The target was a YlbF family regulator.

Target sequence: MAIYETATKLANEIKSSKEYTQFKKYMQEVKKDPECEKLLTEYKLNQVKIQNFMVNDQKEQKRNSVKFESLKKKVFNNKKLSRYLNSEQQFTSMMAHINQILSQAVENDYK

Starting nanobody, numbered sequentially along the chain: QVQLQESGGGLVQAGGSLRLSCTTSGRTFKTEALSWFRQAPGEEREFVGAINWIDGKTDYADSVKGRFTISRDNAKNTFYLQMNSLKTEDTAVYYCAALAPNDFLFGPLEFYWGQGTQVTVSS

Computed backbone of the complex, before any changes:
């Protein structure tokens, strides 16, 4: 019972945090703008393509990298997208820190 | 949580065709993009193609361009990879990956991965 009450308090604090509220606000601003939403989706697709996977042809791989760098500049020069991505990073970092606290609390119990 | 299930893999002769399906399951999600990847034994995962649902634009690796087509059944949360003129070098495990909001947070766009389906092209 007390553990679930504490978890509920944590959830409420996360939802009222600056990190969450800014992330939600900027996410909604991007979703209301079809051109921003299109560009964000293109960015995320090409980020995975370039940073996590490869093609075997070296000319094709270089062409893909040049395209991604151009796309990255467009995204980070866009005010709505840059604010969104910064807020996404800040919220994700907060959640990672919370998870780290929980993991460290039980870490000594493992061999 | 979003889960992906590939199907339609199998053994096919070179020059043949095969259609892979990727079905999204779980309670809710709105897929914003889909990508297909493949991995041959001992190789790194390789990009095959992607579709951006926002504008319908597709992107394919040069090695499959003109032979492979990505499509979606809007009514069924199912997307397809049509593979024509198959070659032995197309032999790999094929994975789909979907870009969707994290269900728990309605939050960051994340990629969700399928378990893979084997495609074997014999000469």
């Amino acid at each position: 019972m007390a553990i679930y009450e504490t978890a509920t308090k944590l959830a409420n604090e996360i939802k009222s945090s600056k990190e969450y509220t800014q992330f939600k606000k900027y996410m909604q601003e991007v979703k209301k703008d079809p051109e921003c939403e299109k560009l964000l989706t293109e960015y995320k697709l090409n980020q995975v393509k370039i940073q996590n996977f490869m093609v075997n042809d070296q000319k094709e791989q270089k062409r893909n990298s040049v395209k991604f760098e151009s796309l990255k500049k467009k995204v980070f020069n866009n005010k709505k997208l840059s604010r969104y991505l910064n807020s996404e990073q800040q919220f994700t970092s907060m959640m990672a820190h919370i998870n780290q606290i929980l993991s460290q609390a039980v870490e000594n119990d493992y061999k | 949580q979003v889960q992906l299930q590939e199907s339609g893999g199998g053994l096919v002769q070179a020059g043949g065709s095969l259609r892979l399906s990727c079905t999204t399951s779980g309670r809710t999600f709105k897929t914003e993009a889909l990508s297909w990847f493949r991995q041959a034994p001992g190789e790194e995962r390789e990009f095959v193609g992607a579709i951006n649902w926002i504008d319908g634009k597709t992107d394919y690796a040069d090695s499959v361009k003109g032979r492979f087509t990505i499509s979606r059944d809007n009514a069924k949360n199912t997307f397809y990879l049509q593979m024509n003129s198959l070659k032995t070098e197309d032999t790999a495990v094929y994975y789909c990956a979907a870009l969707a909001p994290n269900d728990f947070l309605f939050g960051p766009l994340e990629f969700y991965w399928g378990q893979g389906t084997q495609v074997t092209v014999s000469s």

Every structure and outcome described here reflects a computed view of the interface, and none was measured in the laboratory.

The first candidate carried P108R in the binder's CDR3, where the proline had rested against target F23 and E88. The variant behaved as an improved binder in the predictions and became the current lead. The arginine kept both contacts and added a hydrogen bond to target T92, while binder F106 settled against target I14, Y20 and F91. The longer reach and the extra aromatic packing probably outweighed the loss of contacts from binder E32 and L109 to target T41 and L40, respectively.

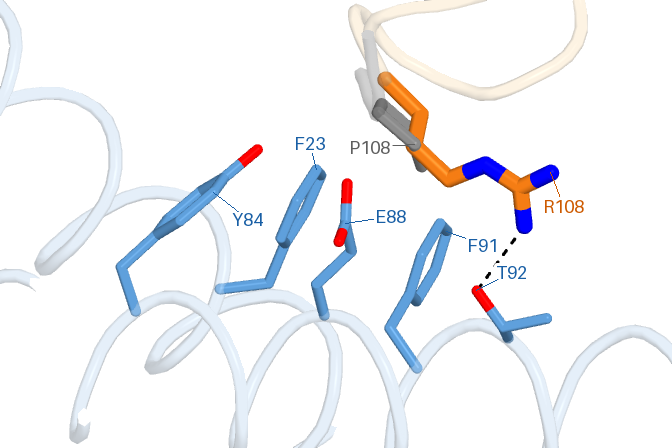
P108R, with the old side chain in gray, the new one in orange, and target F23, Y84, E88, F91 and T92 in blue. These views use one predicted model apiece and draw its polar contacts as dashes; a bond that most other predictions lack is treated as absent in the text.

The swap F111L altered a CDR3 phenylalanine that lay across target K44, L45 and V48. It greatly weakened predicted affinity, and the lead was retained. No reliable binding arrangement emerged, so the leucine's contacts could not be assigned. A smaller, branched side chain may have been unable to cover the stretch of helix spanned by the ring.

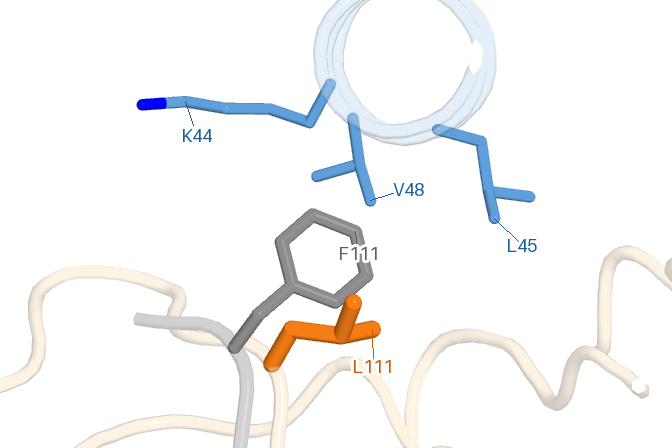
F111L beside target K44, L45 and V48.

S35Y/D55Q combined a swap in CDR1, where the serine only grazed target L45, with one in CDR2, where the aspartate lay against target K38. The pair yielded a far looser binder in the modelling and was set aside. The complex could not be placed with confidence. Crowding by the tyrosine and loss of a negative charge near the lysine were both plausible causes, but neither swap was tested alone.

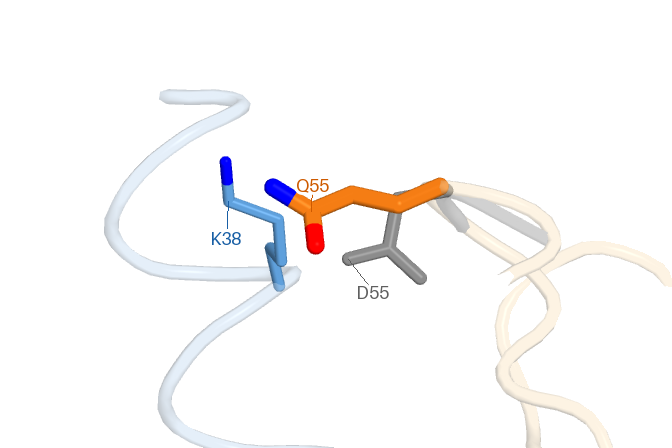
D55Q near target K38, with the variant laid onto the earlier design's pose.

F111R replaced the ring covering target K44, L45 and V48 with a flexible, charged side chain. The predicted interface was much worse than that of the current lead, and again no dependable pose was found. A positive charge would probably sit poorly near target K44, although the result with neutral leucine suggested that losing the ring was damaging in itself.

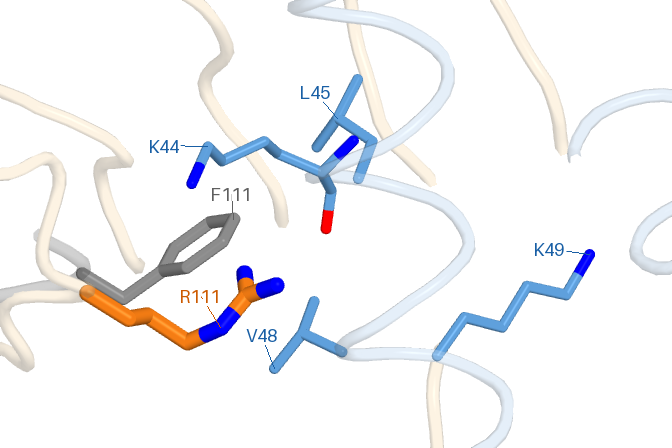
F111R laid onto the earlier design's pose, with target K44, L45, V48 and K49.

In CDR2, N52I removed an asparagine that hydrogen-bonded to the backbone of target K38 and touched target T41. This candidate was modelled as a compromised binder and was not kept. The nanobody adopted a different pose, with the isoleucine against target T41, K44 and L45. Its side chain could not form the hydrogen bond, which may have encouraged the shift.

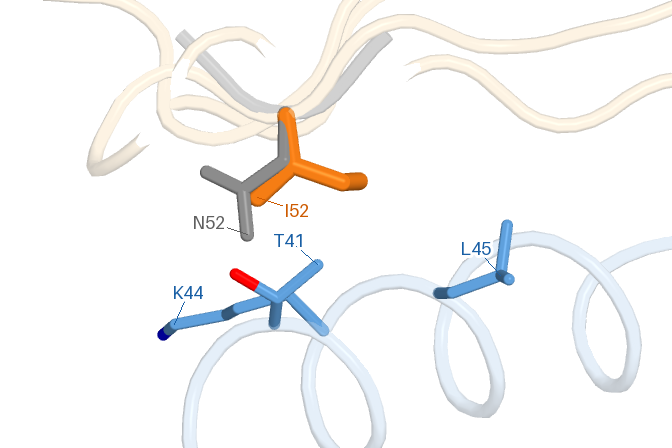
N52I with target T41, K44 and L45, the old binder laid onto the new pose.

E32Y changed a CDR1 glutamate that sat close to the like charge of target E37. The swap improved predicted affinity, making P108R/E32Y the current lead. The tyrosine hydrogen-bonded to target E37 and packed against both that residue and T41, apparently turning a repulsion into a favorable contact. Binder L105 and F106 also gained contacts with target F23, and F106 with target K24, although binder N52 and I54 gave up some of theirs.

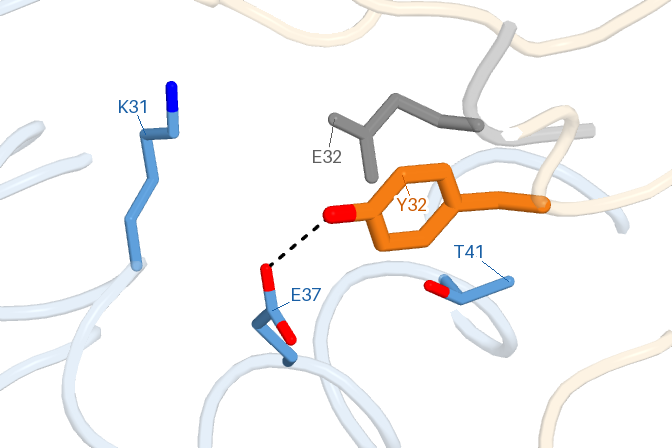
E32Y beside target K31, E37 and T41.

K30R exchanged one basic residue for another at a CDR1 position that had no persistent contact with the target. Applied to the lead, it yielded a much looser predicted binder. The arginine formed a salt bridge with target E37, but the nanobody bound in a different pose. The new ion pair presumably did not compensate for disturbing the existing arrangement.

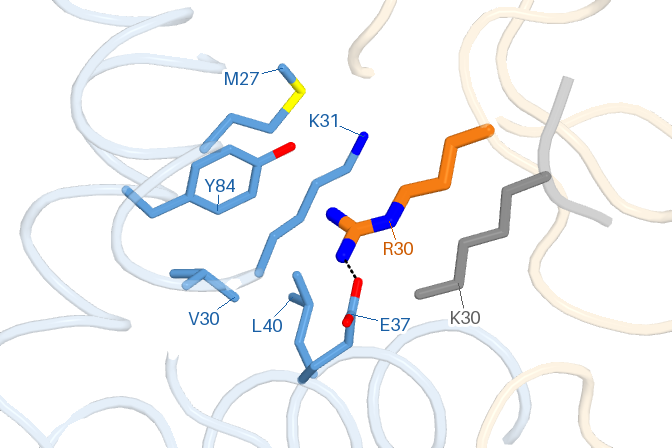
K30R with target M27, V30, K31, E37, L40 and Y84, the old binder laid onto the new pose.

F111I put a beta-branched residue in place of the phenylalanine on target K44, L45 and V48. The computed interface was far poorer than that of the current lead. Isoleucine reached only V48, and binder F37 lost its own contact with that residue, while binder L105 and F106 came away from target F23. Together with the leucine and arginine variants, this suggested that the site needed the broad face of a ring and that hydrophobicity alone was insufficient.

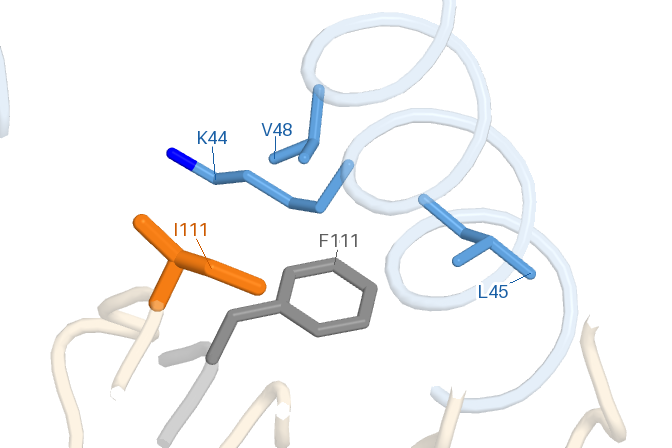
F111I beside target K44, L45 and V48.

The next candidate was N52I/F106D. In the lead, binder N52 now only brushed target T41, E42 and L45, whereas F106 in CDR3 lay among target Y20, F23, K24 and M27. The variant behaved as a weaker binder in the predictions. The isoleucine packed against target E42 and L45, and the aspartate hydrogen-bonded to target Y20 and touched K24 but no longer reached F23 or M27. New salt bridges from binder D55 and D59 to target K38 and K67, respectively, seemingly failed to offset the lost packing, though this candidate could not separate the two swaps.

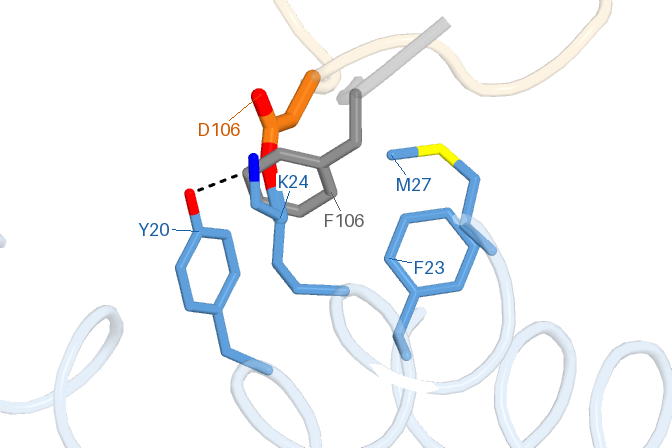
F106D beside target Y20, F23, K24 and M27.

I51V/L99I made two conservative changes. Binder I51 in CDR2 had no lasting target contact, and L99 in CDR3 rested on target T41 and K44. The pair sharply reduced predicted affinity. The valine remained out of contact, while the new isoleucine met target L45 and V48 instead, and binder F111 lost its contact with target K44. Altered branching at position 99 may have disturbed the packing around F111, but an internal effect of I51V could not be excluded.

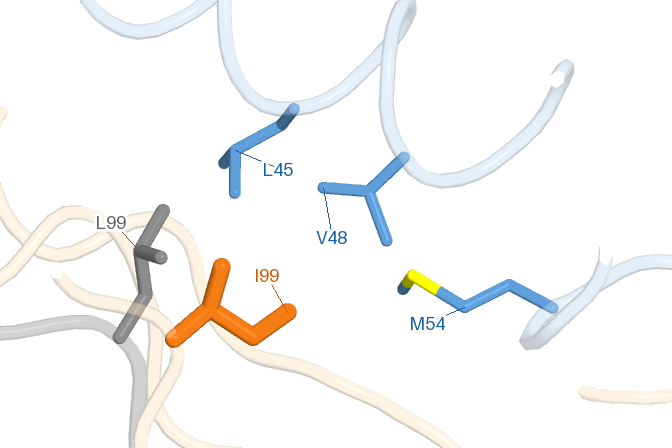
L99I with target L45, V48 and M54, the old binder laid onto the new pose.

Y32V shortened the CDR1 residue that hydrogen-bonded to target E37 and packed against E37 and T41. It yielded a looser binder in the modelling, so the tyrosine stayed. Valine touched only T41. Binder N52 and I54 recovered their earlier contacts, while L105 and F106 lost those gained with E32Y. Since valine was also uncharged, the tyrosine's benefit probably came from its reach and hydroxyl group as well as from any relief of repulsion.

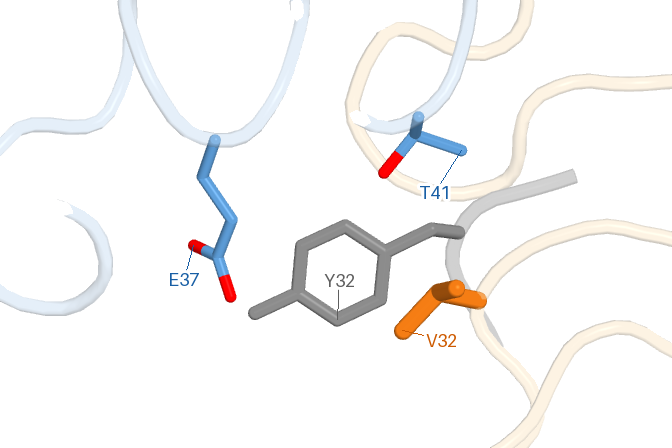
Y32V beside target E37 and T41.

G107L added a side chain to a CDR3 glycine that lay at the margin of contact with target M27 and K31. The predicted interface was much worse than that of the current lead. The leucine scarcely reached M27, and although a few contacts formed elsewhere, binder L105 and F106 both left target F23. Glycine may have permitted a backbone shape that held these neighbors in place.

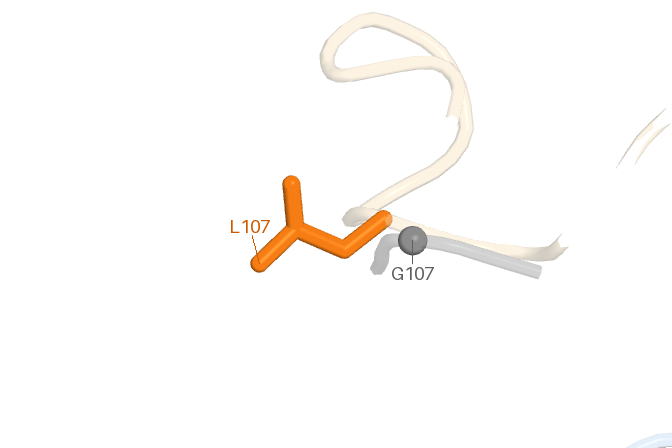
G107L, with the old binder laid onto the new pose and no target residue near enough to be drawn.

D103R/F106D paired a charge reversal at a CDR3 position lacking steady target contact with replacement of the ring on target Y20, F23, K24 and M27. The variant was predicted to behave as a compromised binder. The arginine found no stable partner on the target. The aspartate made a hydrogen bond to target Y20 and a salt bridge to K24, but these polar interactions apparently did not replace the packing on F23 and M27.

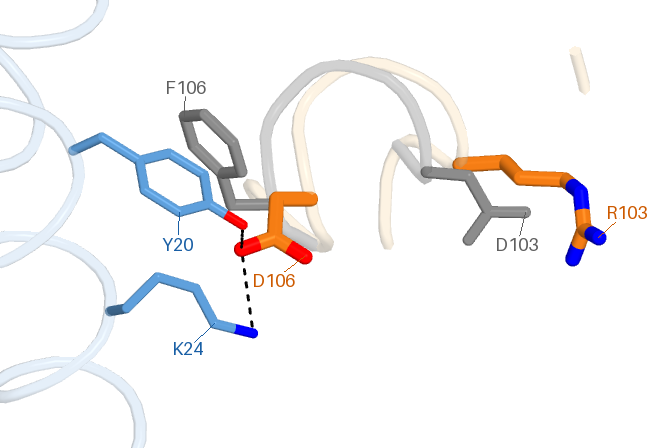
D103R/F106D with target Y20 and K24, the old binder laid onto the new pose.

F106D was then examined alone, removing the same ring from target Y20, F23, K24 and M27. It weakened predicted affinity, and the lead was unchanged. The aspartate again hydrogen-bonded to Y20 and touched K24, leaving F23 and M27. Binder L105 also lost target F23, and binder R108 traded its salt bridge with target E88 for a hydrogen bond to T92. This swap was therefore sufficient for a decline like that of both double variants containing it, probably because a small charged group suited the largely nonpolar patch poorly.

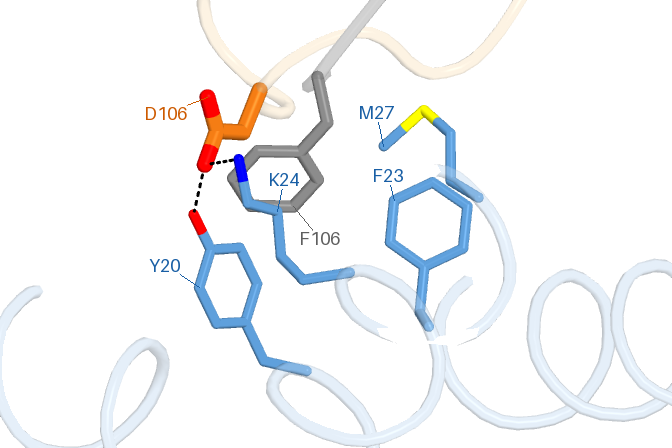
The single swap F106D with target Y20, F23, K24 and M27.

W53L/F104D replaced two aromatic residues, in CDR2 and CDR3, neither of which touched the target consistently. The pair yielded a tighter predicted binder and was carried forward into the current lead. Neither new side chain made steady contact either, and binder N52 merely took over from binder A50 in packing against target L45. The contacts did not explain the gain, and it could not be assigned to either swap.

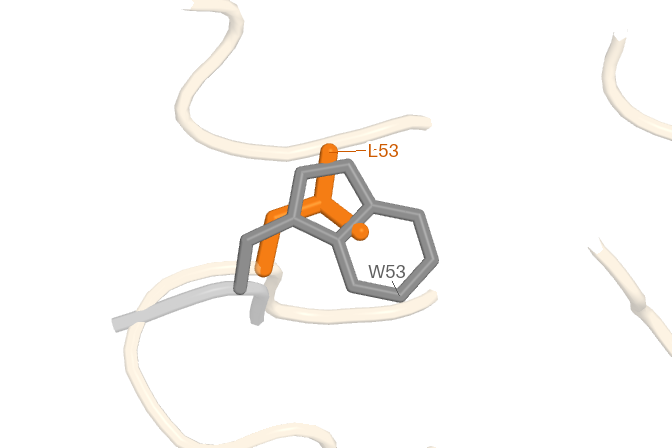
W53L, with no target residue near enough to be drawn.

A50M lengthened a CDR2 alanine that now only skimmed target L45. The computed interface was worse than that of the current lead, and the swap was dropped. Methionine did pack against L45, but binder N52 moved from that residue to target T41, and binder L105 and F106 lost target F23. The added bulk may have shifted the binder enough to outweigh its gains, which included a salt bridge between binder K30 and target E37.

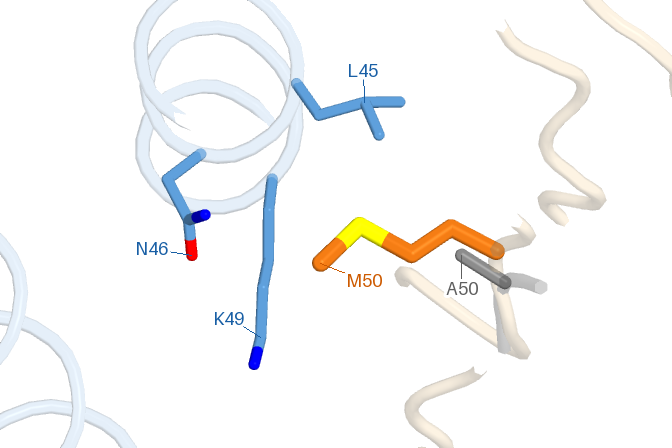
A50M beside target L45, N46 and K49.

The best design overall was E32Y/W53L/F104D/P108R. It had a confidently modelled interface and was predicted to bind far better than the starting nanobody.

Final sequence: QVQLQESGGGLVQAGGSLRLSCTTSGRTFKTYALSWFRQAPGEEREFVGAINLIDGKTDYADSVKGRFTISRDNAKNTFYLQMNSLKTEDTAVYYCAALAPNDDLFGRLEFYWGQGTQVTVSS

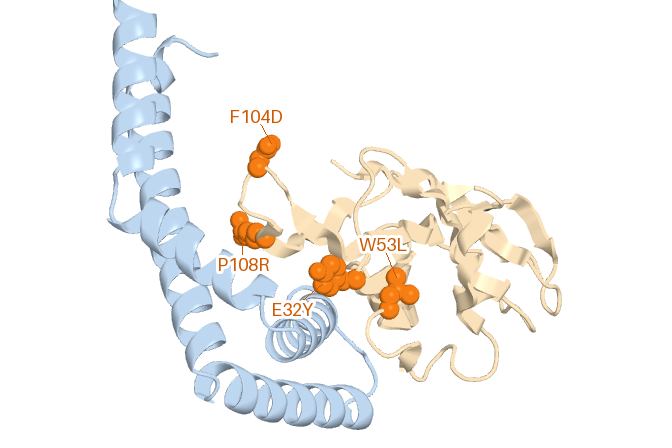
The whole final complex, with the target in pale blue, the binder in pale orange and the side chains that differ from the start as orange spheres.

Taken together, the predictions favored aromatic side chains at three binder positions on this largely helical surface. F111 covered target K44, L45 and V48, and none of its three replacements came close to matching it. F106 occupied the patch formed by target Y20, F23, K24 and M27, assisted by binder L105, and Y32 offered both packing and a hydrogen bond to target E37. At position 108 the predictions preferred arginine to proline, with the long basic side chain lying on target F23 and pairing with E88. Framework residues that were never varied completed the interface: binder F37 and W113 packed against target V48, binder F47 and D59 met target K49, and binder D62 formed a salt bridge with target R63.

The predictions also favored keeping binder G107, K30, N52 and the small A50, and, on evidence from paired swaps only, keeping S35/D55 and I51/L99 while adopting L53/D104. They disfavored aliphatic or basic replacements at position 111, an acid at 32 or 106, and added bulk at 50 or 107. A new salt bridge or hydrogen bond was generally not enough when it came with a changed pose or with the loss of CDR3 packing on target F23.